# Designing a minibinder against a polymerase nucleotidyl transferase domain

The target is a polymerase nucleotidyl transferase domain-containing protein.

Target sequence: MYDNTELKILEQIYLKPGIHKRELSKQLKLGMPSIDYALKKIESLLKKQKSGNQIRYSLDYSKDALTPLLYNVEYLRLSKLPAKIKLSIKDFLKELKEKPIIVVIFGSYARGNYTKSSDIDILLVYQKVENEKQIENTAKKISMRTGTKINPVYLDYPVFKDSFHDPTKIFFKNLKKDKIILIGIDWWRQLKDEET

Starting binder: MKIELDIFIFPNPDGVFFGIVYADEDGDKKIHFLDEEEFWAFVKKLIKERDGKALLELDYGFADFMLTLDPDDPNSSGRLKVTIEI

The predicted pose of the binder on its target:
Amino acid sequence: MYDNTELKILEQIYLKPGIHKRELSKQLKLGMPSIDYALKKIESLLKKQKSGNQIRYSLDYSKDALTPLLYNVEYLRLSKLPAKIKLSIKDFLKELKEKPIIVVIFGSYARGNYTKSSDIDILLVYQKVENEKQIENTAKKISMRTGTKINPVYLDYPVFKDSFHDPTKIFFKNLKKDKIILIGIDWWRQLKDEET
Amino acid sequence: MKIELDIFIFPNPDGVFFGIVYADEDGDKKIHFLDEEEFWAFVKKLIKERDGKALLELDYGFADFMLTLDPDDPNSSGRLKVTIEI
């Protein structure tokens, strides 16, 4: 497992946009001087917003230098999943005949509150969905093989992009909060950059 | 023109090391061992100078490695190939 103070701070800011410095200190159990030092090292990747007497931090998604750090953050988050679940996802993706361009784990496995009976919720974005039955049949086959149900959600990219930018779409608002991105990390960064 | 990068991934307690093999302009294969930061800077530079196909290939290779990595096996390693159009 890979551990780094700056990476842990980036993870917190990534998962909780607008987080205060005090909450970073509390979550990471680090003193304010350590938090200040780490924030200064990554400040070029952050946006600051003053809210009363406090500064709120979010990621500056215009910085393509975020992409390699986001790979590391997602790796850390994925490594915490049970080996059985990771294998189920791997087998599912390998048996899809067409490759989605964005793949995102969401739901309880992304939130970290899964149980033994939890479904694996996985979003598949294609340039265009060509064979819905193949996706559904593959999910059923892997689910039966592994004993853990895979629940695929699939979209064409234009529909996904429009929904991603629509603030009234609650599913996508929640998806942005609770996700693990397997495929399309730099694409996601670019979509987030366009959100203003 | 296509350039093939043969990327080796070696986990260890202090991070992940990467080895990259590619042919230079004279056709000679070169092996480079990079720390994690140097690797991502190199990959990012190549991707920024190329189209999105190389990034998608990297994503699938990296995801496959991350889904198969056994953190309890000190000999666990990964290998992936990325083709870049220039």

Every structure and every effect on binding described here is a computer prediction, not a measurement.

## The binder's two helices

In the binder's second helix, Leu67 nestles against target Leu78, Lys86, Ile89 and Lys90. Which is predicted to bind more tightly, the p.Leu67Arg design or its parent sequence?

Prediction: The parent sequence, by far. The design has no reliable placement on the target, plausibly because arginine brings a charge into a largely greasy pocket flanked by lysines.

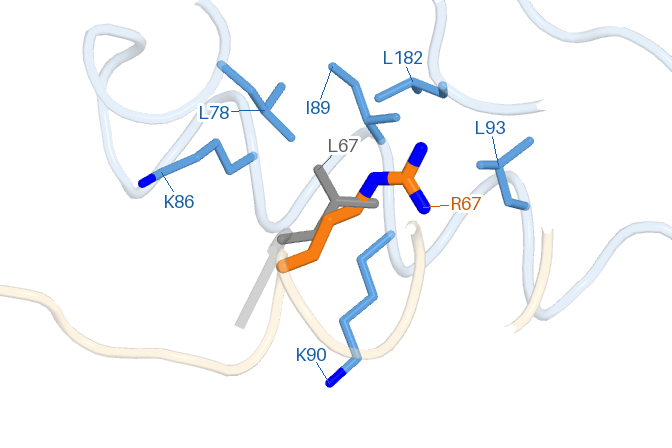
The p.Leu67Arg replacement, old side chain gray and new orange, with target residues including Leu78, Lys86, Ile89 and Lys90 in blue. Each close-up shows one of several predicted models, with close polar atoms joined by dashes; the description keeps to bonds found in a majority of the models.

Binder Lys44, in the first helix, rests on target Asp64, Ala65 and Pro68, while binder Leu58, in the second, has no steady target contact. Should p.Lys44Arg with p.Leu58Arg make a better or a worse binder?

Prediction: A far worse binder, with no dependable bound structure. Arginine at 58 might disturb the binder's own packing, but either replacement could be responsible.

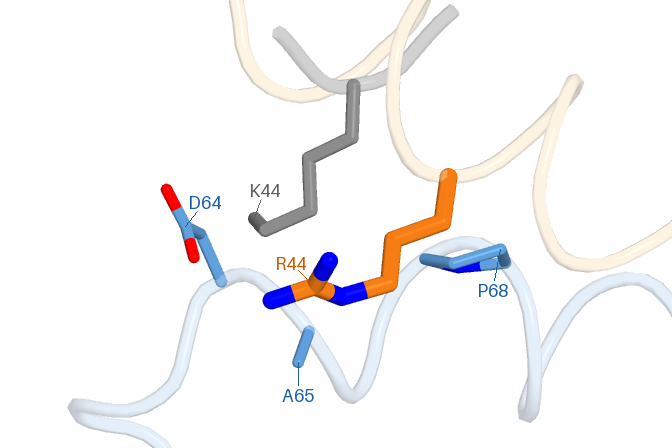
The p.Lys44Arg replacement beside target Asp64, Ala65 and Pro68.

Now p.Lys44Phe changes that same lysine, and p.Met66Val changes a second-helix residue lying against target Tyr75. Is this design expected to bind worse?

Prediction: Yes, far worse. Its position on the target is uncertain. Valine is shorter than methionine and less suited to helices, though its effect cannot be separated from the phenylalanine's.

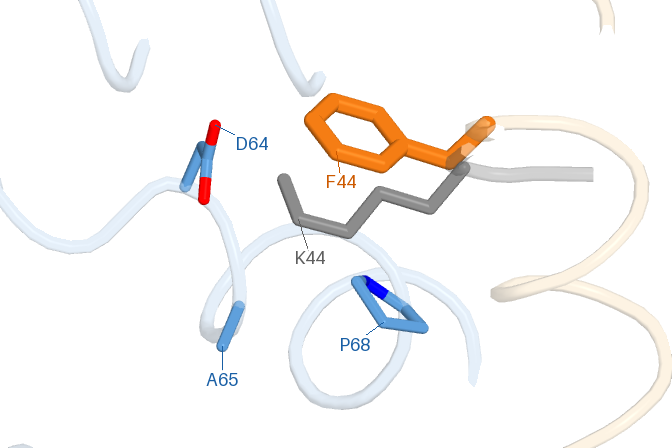
The p.Lys44Phe replacement beside target Asp64, Ala65 and Pro68.

Binder Val16, in a loop, has no steady target contact, and binder Asp64, in the second helix, forms salt bridges with target Lys90 and Lys94. Which is modelled to bind more tightly, the parent sequence or p.Val16Leu with p.Asp64Tyr?

Prediction: The new design, which becomes the parent sequence. Leu16 grazes target Asn72 and Tyr75, Tyr64 lies along target Lys94, and binder Glu36 loses its hydrogen bond to target Asn72. Added nonpolar contact may outweigh the lost polar bonds, but neither replacement can be credited alone.

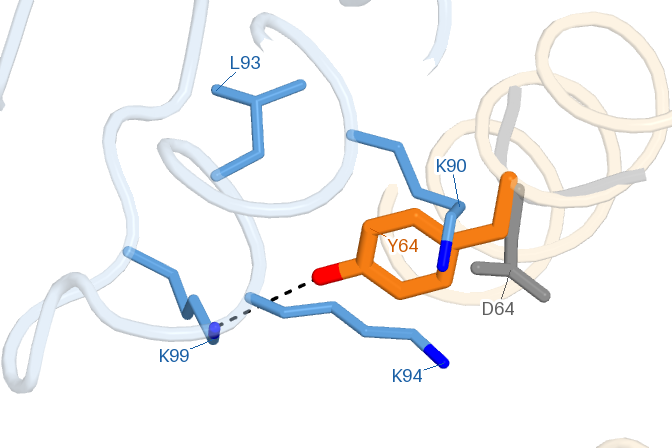
The p.Asp64Tyr replacement with target Lys90, Leu93, Lys94 and Lys99.

In the first helix, binder Glu36 now only brushes target Met1, while binder loop residue Lys48 has no regular target partner. Should p.Glu36Met with p.Lys48Gly improve or weaken predicted binding?

Prediction: Improve it, and both are carried forward. Met36 settles against target Pro68, Tyr71 and Asn72, while Gly48 makes no steady contact. Binder Pro13 and Asp14 gain hydrogen bonds to target Asn4, although binder Lys44 and Ile47 lose some packing. Methionine probably suits the proline and tyrosine rings, but the glycine may also contribute.

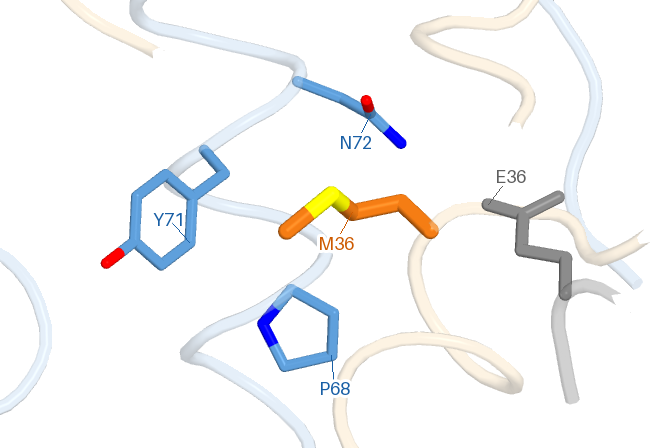
The p.Glu36Met replacement with target Pro68, Tyr71 and Asn72.

On the second helix, binder Leu56 touches target Ile101, and binder Leu67 sits among target Lys86, Ile89, Lys90 and Leu182. Is p.Leu56Phe with p.Leu67Ile expected to bind worse?

Prediction: Yes, much worse, and no convincing complex emerges. Both side chains remain hydrophobic, which suggests that shape matters at one or both positions.

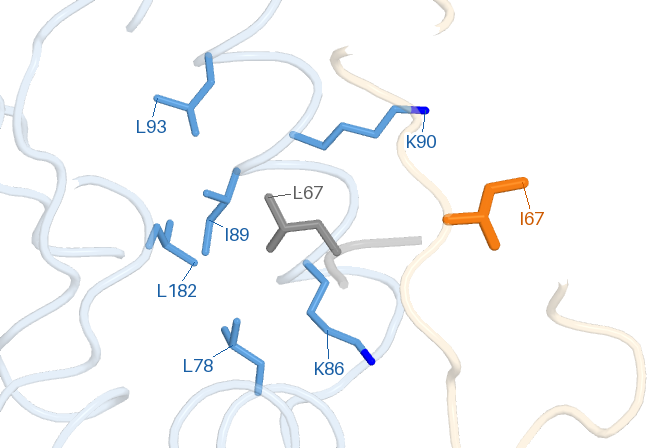
The p.Leu67Ile replacement among target Lys86, Ile89, Lys90 and Leu182.

## The binder loop near the target's N terminus

Binder Gly15 lightly touches target Leu7, Asn72 and Tyr75. Which has the stronger predicted binding, p.Gly15Gln or the parent sequence?

Prediction: The parent sequence. Gln15 only skims target Met1, Tyr2, Leu7 and Asn72, while binder Pro13 and Asp14 lose their hold on target Asp3 and Asn4. A side chain here may shift the loop.

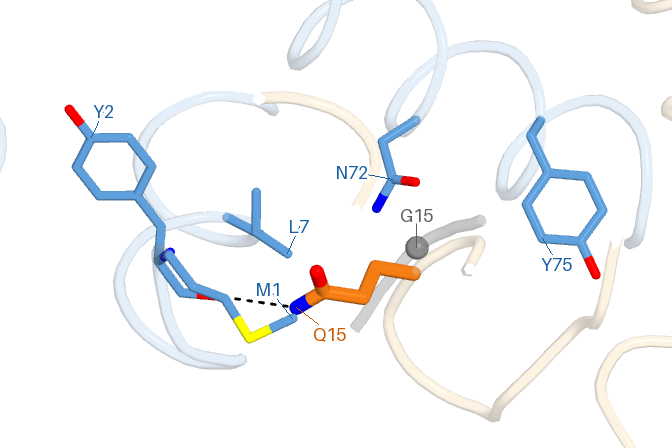
The p.Gly15Gln replacement near target Met1, Tyr2, Leu7 and Asn72.

Binder Leu16 now leans on target Tyr75, and its backbone hydrogen-bonds to target Asn72. Should p.Leu16His give a better or a worse binder?

Prediction: A worse binder. His16 contacts target Leu7 instead, and the loop again loses its links to target Asp3 and Asn4. Despite some new packing by the second helix, the more polar histidine seems a poorer anchor.

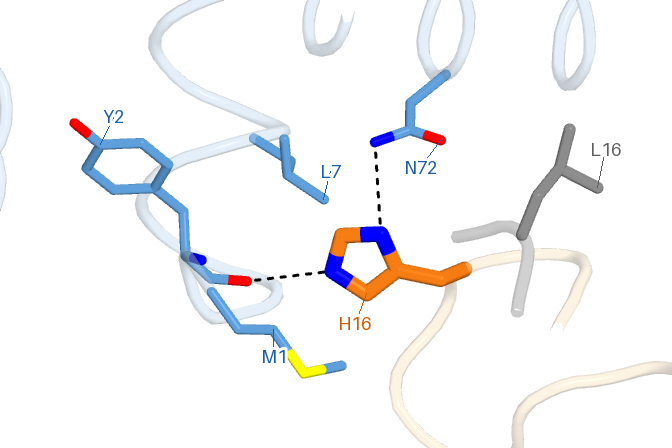
The p.Leu16His replacement near target Met1, Tyr2, Leu7 and Asn72.

## Around target Tyr71 and Tyr75

Binder Phe62, in the second helix, presses against target Tyr71. Is p.Phe62Ile expected to weaken binding?

Prediction: No, it strengthens it, and Ile62 joins the parent sequence. Isoleucine meets the same tyrosine, so the contacts do not explain the gain.

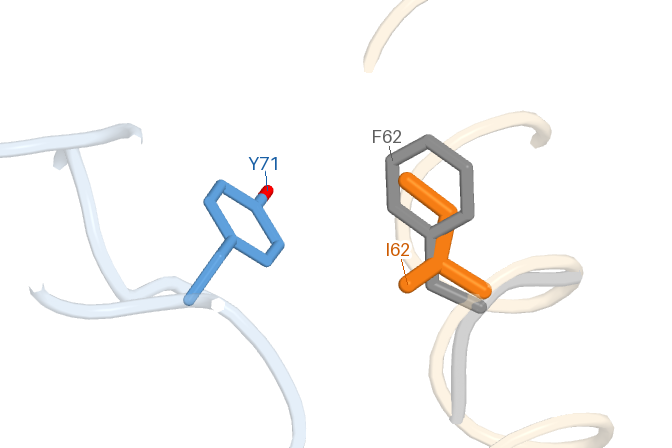
The p.Phe62Ile replacement against target Tyr71.

Binder Gly15 grazes target Asn72 and Tyr75, and binder Met36 covers target Pro68, Tyr71 and Asn72. Which is computed to bind more tightly, p.Gly15Asn with p.Met36Ser or the parent sequence?

Prediction: The parent sequence. Both new residues hydrogen-bond to target Asn72, and Asn15 also bonds to the backbone of target Tyr2. However, methionine's packing disappears, the loop's bonds rearrange, and binder Trp40 loses a hydrogen bond to target Asp64. The new polar contacts apparently cannot repay these losses.

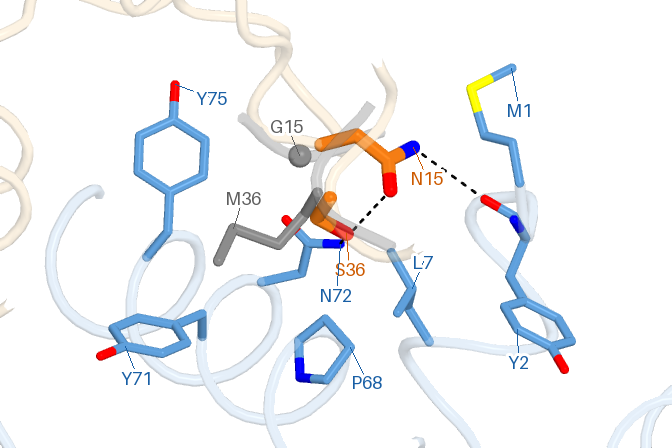
The p.Gly15Asn and p.Met36Ser replacements with target Tyr2, Pro68, Tyr71 and Asn72.

Just past the second helix, binder Leu69 touches target Tyr75 and makes a backbone hydrogen bond to target Lys86. Does p.Leu69Met help or hurt modelled binding?

Prediction: It helps, and is kept. Met69 stays on target Tyr75 without the lysine bond, while the backbone of binder Asn12 gains a hydrogen bond to that tyrosine. Flexible methionine may let both loops settle around the ring.

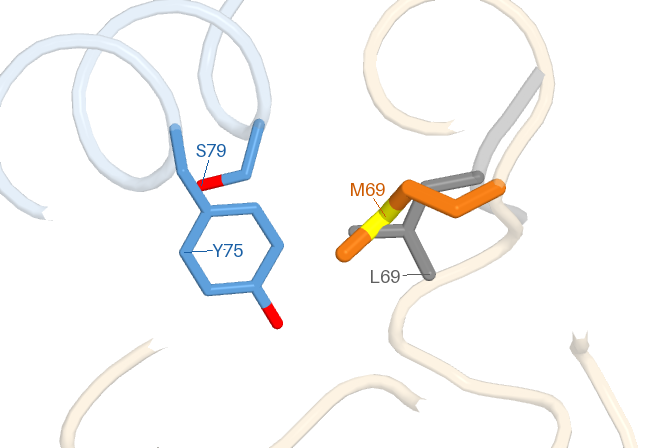
The p.Leu69Met replacement beside target Tyr75 and Ser79.

Binder Met66 lies against target Tyr75 and Leu78. Is p.Met66Leu predicted to bind worse?

Prediction: No, about equally, so the parent sequence stays. Leucine keeps both contacts and appears to fill the same role. Binder Pro11 and Pro71 gain contacts with target Tyr75 and Ser79, respectively, without evident benefit.

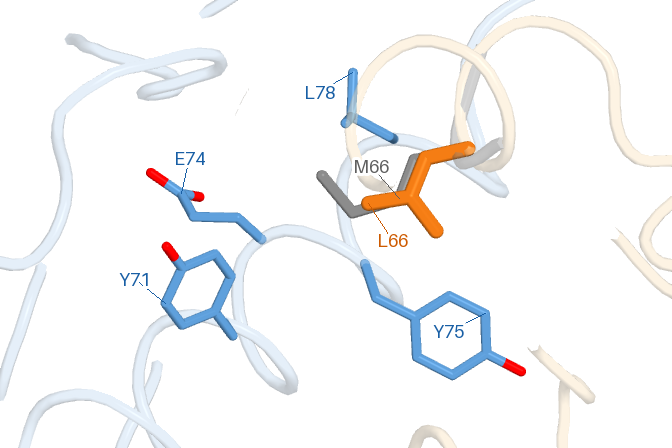
The p.Met66Leu replacement with target Tyr71, Glu74, Tyr75 and Leu78.

## The second helix and the surrounding loops

Binder Leu56 rests on target Ile101, and binder Leu67 occupies the pocket around target Ile89 and Leu182. Which is expected to hold the target more tightly, the parent sequence or p.Leu56Val with p.Leu67Gln?

Prediction: The parent sequence, by a wide margin. The design cannot be placed with confidence. A polar amide probably suits the pocket poorly, although the shorter valine may share the blame.

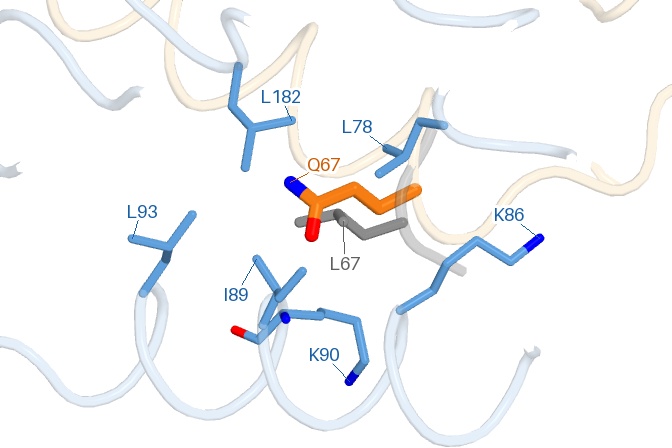
The p.Leu67Gln replacement among target Leu78, Ile89, Leu93 and Leu182.

Binder Asp26 sits in a loop without lasting target contact. Should p.Asp26Asn make a better or a worse binder?

Prediction: Neither; it stays comparable and is not adopted. Asparagine also lacks a target partner, presumably why removing the charge matters little.

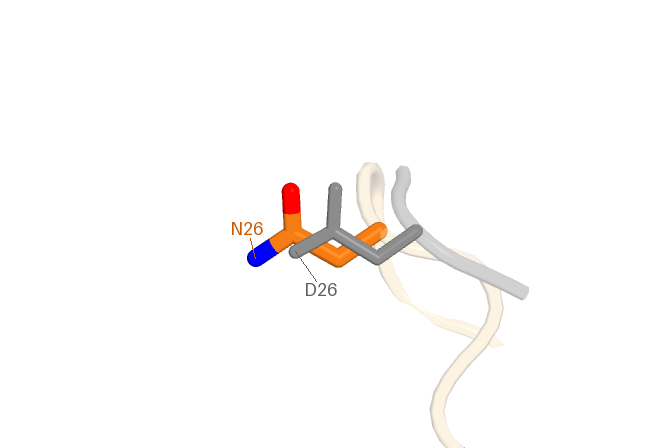
The p.Asp26Asn replacement, with no target residue near enough to draw.

Binder Tyr64 lies across target Lys90 and Lys94. Is p.Tyr64Phe expected to loosen binding?

Prediction: No, binding is similar, and tyrosine stays. Phe64 touches both lysines plus target Leu93, while binder Ala63 reaches target Ile183 and binder Phe65 reaches target Tyr75. The hydroxyl seems dispensable.

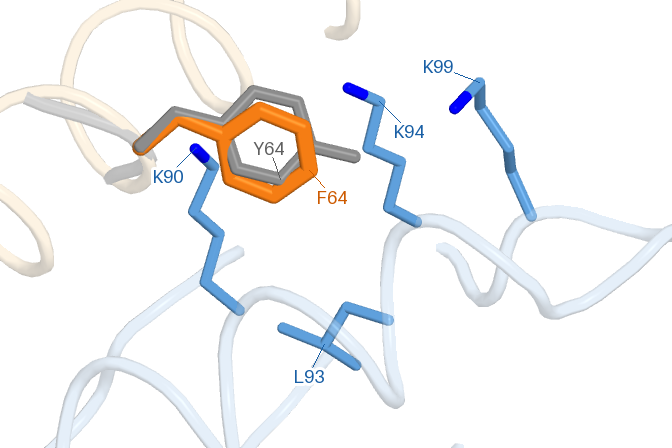
The p.Tyr64Phe replacement with target Lys90, Leu93 and Lys94.

Binder loop residue Asn12 hydrogen-bonds to target Tyr75 through its backbone. Which is predicted to bind more tightly, p.Asn12Phe or the parent sequence?

Prediction: Neither; they look equivalent, and asparagine remains. The bond survives, and binder Pro11 gains contact with the same tyrosine. A backbone interaction probably depends little on the side chain.

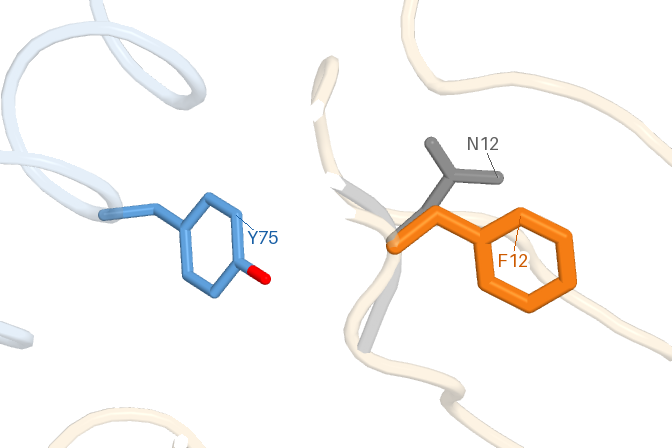
The p.Asn12Phe replacement beside target Tyr75.

In the second helix, binder Asp59 touches target Ile183 and hydrogen-bonds to target Tyr71 and the Gly184 backbone, while binder Tyr64 covers target Lys90 and Lys94. Does p.Asp59Glu with p.Tyr64Asp raise or lower predicted affinity?

Prediction: Neither, so the parent sequence stands. Glu59 loses only the tyrosine bond, and binder Asp64 just brushes target Lys90. The ring at 64 thus appears inessential, unless the two replacements offset each other.

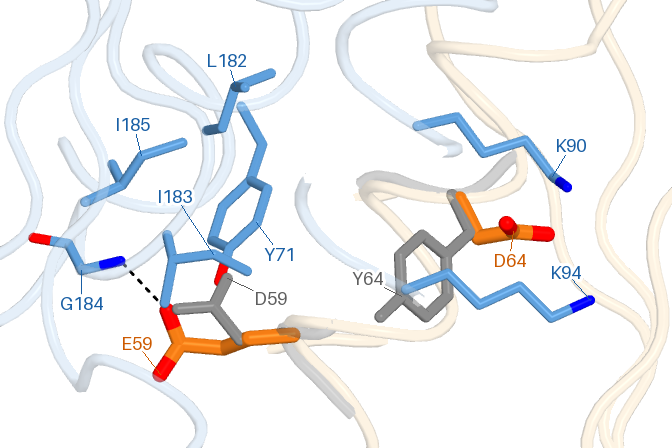
The p.Asp59Glu and p.Tyr64Asp replacements with target Tyr71, Lys90, Lys94, Ile183 and Gly184.

Binder Tyr64 and Leu67 both contact target Lys90, with the leucine also reaching target Lys86, Ile89 and Leu182. Is p.Tyr64Gly with p.Leu67Glu expected to bind worse?

Prediction: Yes, far worse, with no trustworthy bound arrangement. Burying glutamate is probably costly despite the nearby lysines, and glycine may also destabilize the helix.

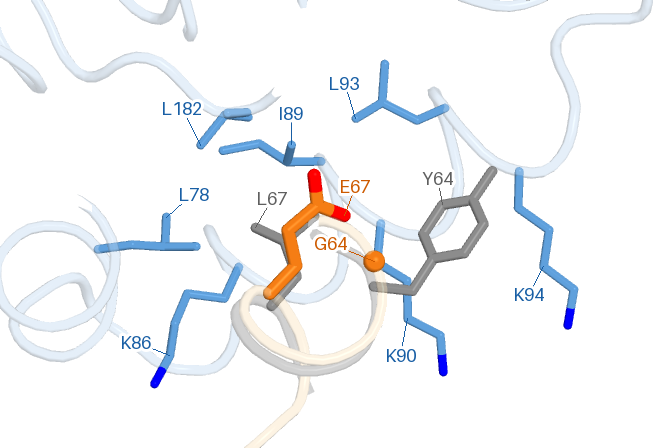
The p.Tyr64Gly and p.Leu67Glu replacements with target Lys86, Ile89, Lys90, Lys94 and Leu182.

## The interface as a whole

The best design carries p.Val16Leu, p.Glu36Met, p.Lys48Gly, p.Phe62Ile, p.Asp64Tyr and p.Leu69Met. Its interface is confidently modelled, and it is predicted to bind far better than the starting binder.

Its sequence: MKIELDIFIFPNPDGLFFGIVYADEDGDKKIHFLDMEEFWAFVKKLIGERDGKALLELDYGIAYFMLTMDPDDPNSSGRLKVTIEI

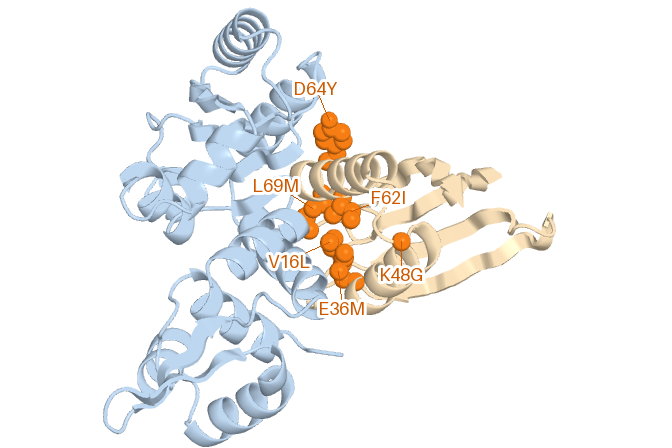
The whole complex, target pale blue and binder pale orange, with side chains that differ from the start as orange spheres.

The predictions favor leucine at binder position 67, in the pocket around target Ile89 and Leu182. Every design that replaces it fares far worse, though only arginine is tested alone. Around target Pro68, Tyr71 and Tyr75, they favor nonpolar binder side chains: Leu16, Met36, Ile62, Met69, and methionine or leucine at 66.

Binder Trp40, Leu56 and Tyr60 extend the modelled interface, although their individual importance is untested, and either acidic residue at 59 reaches the backbone of target Gly184. Binder positions 12, 26 and 64 appear more tolerant.

The predictions argue against charged or polar residues at binder position 67, enlarging Gly15, histidine at 16, and trading the packing of Met36 for hydrogen bonds. They also suggest caution at binder Lys44 and Leu56, whose replacements appear only in pairs that fare far worse.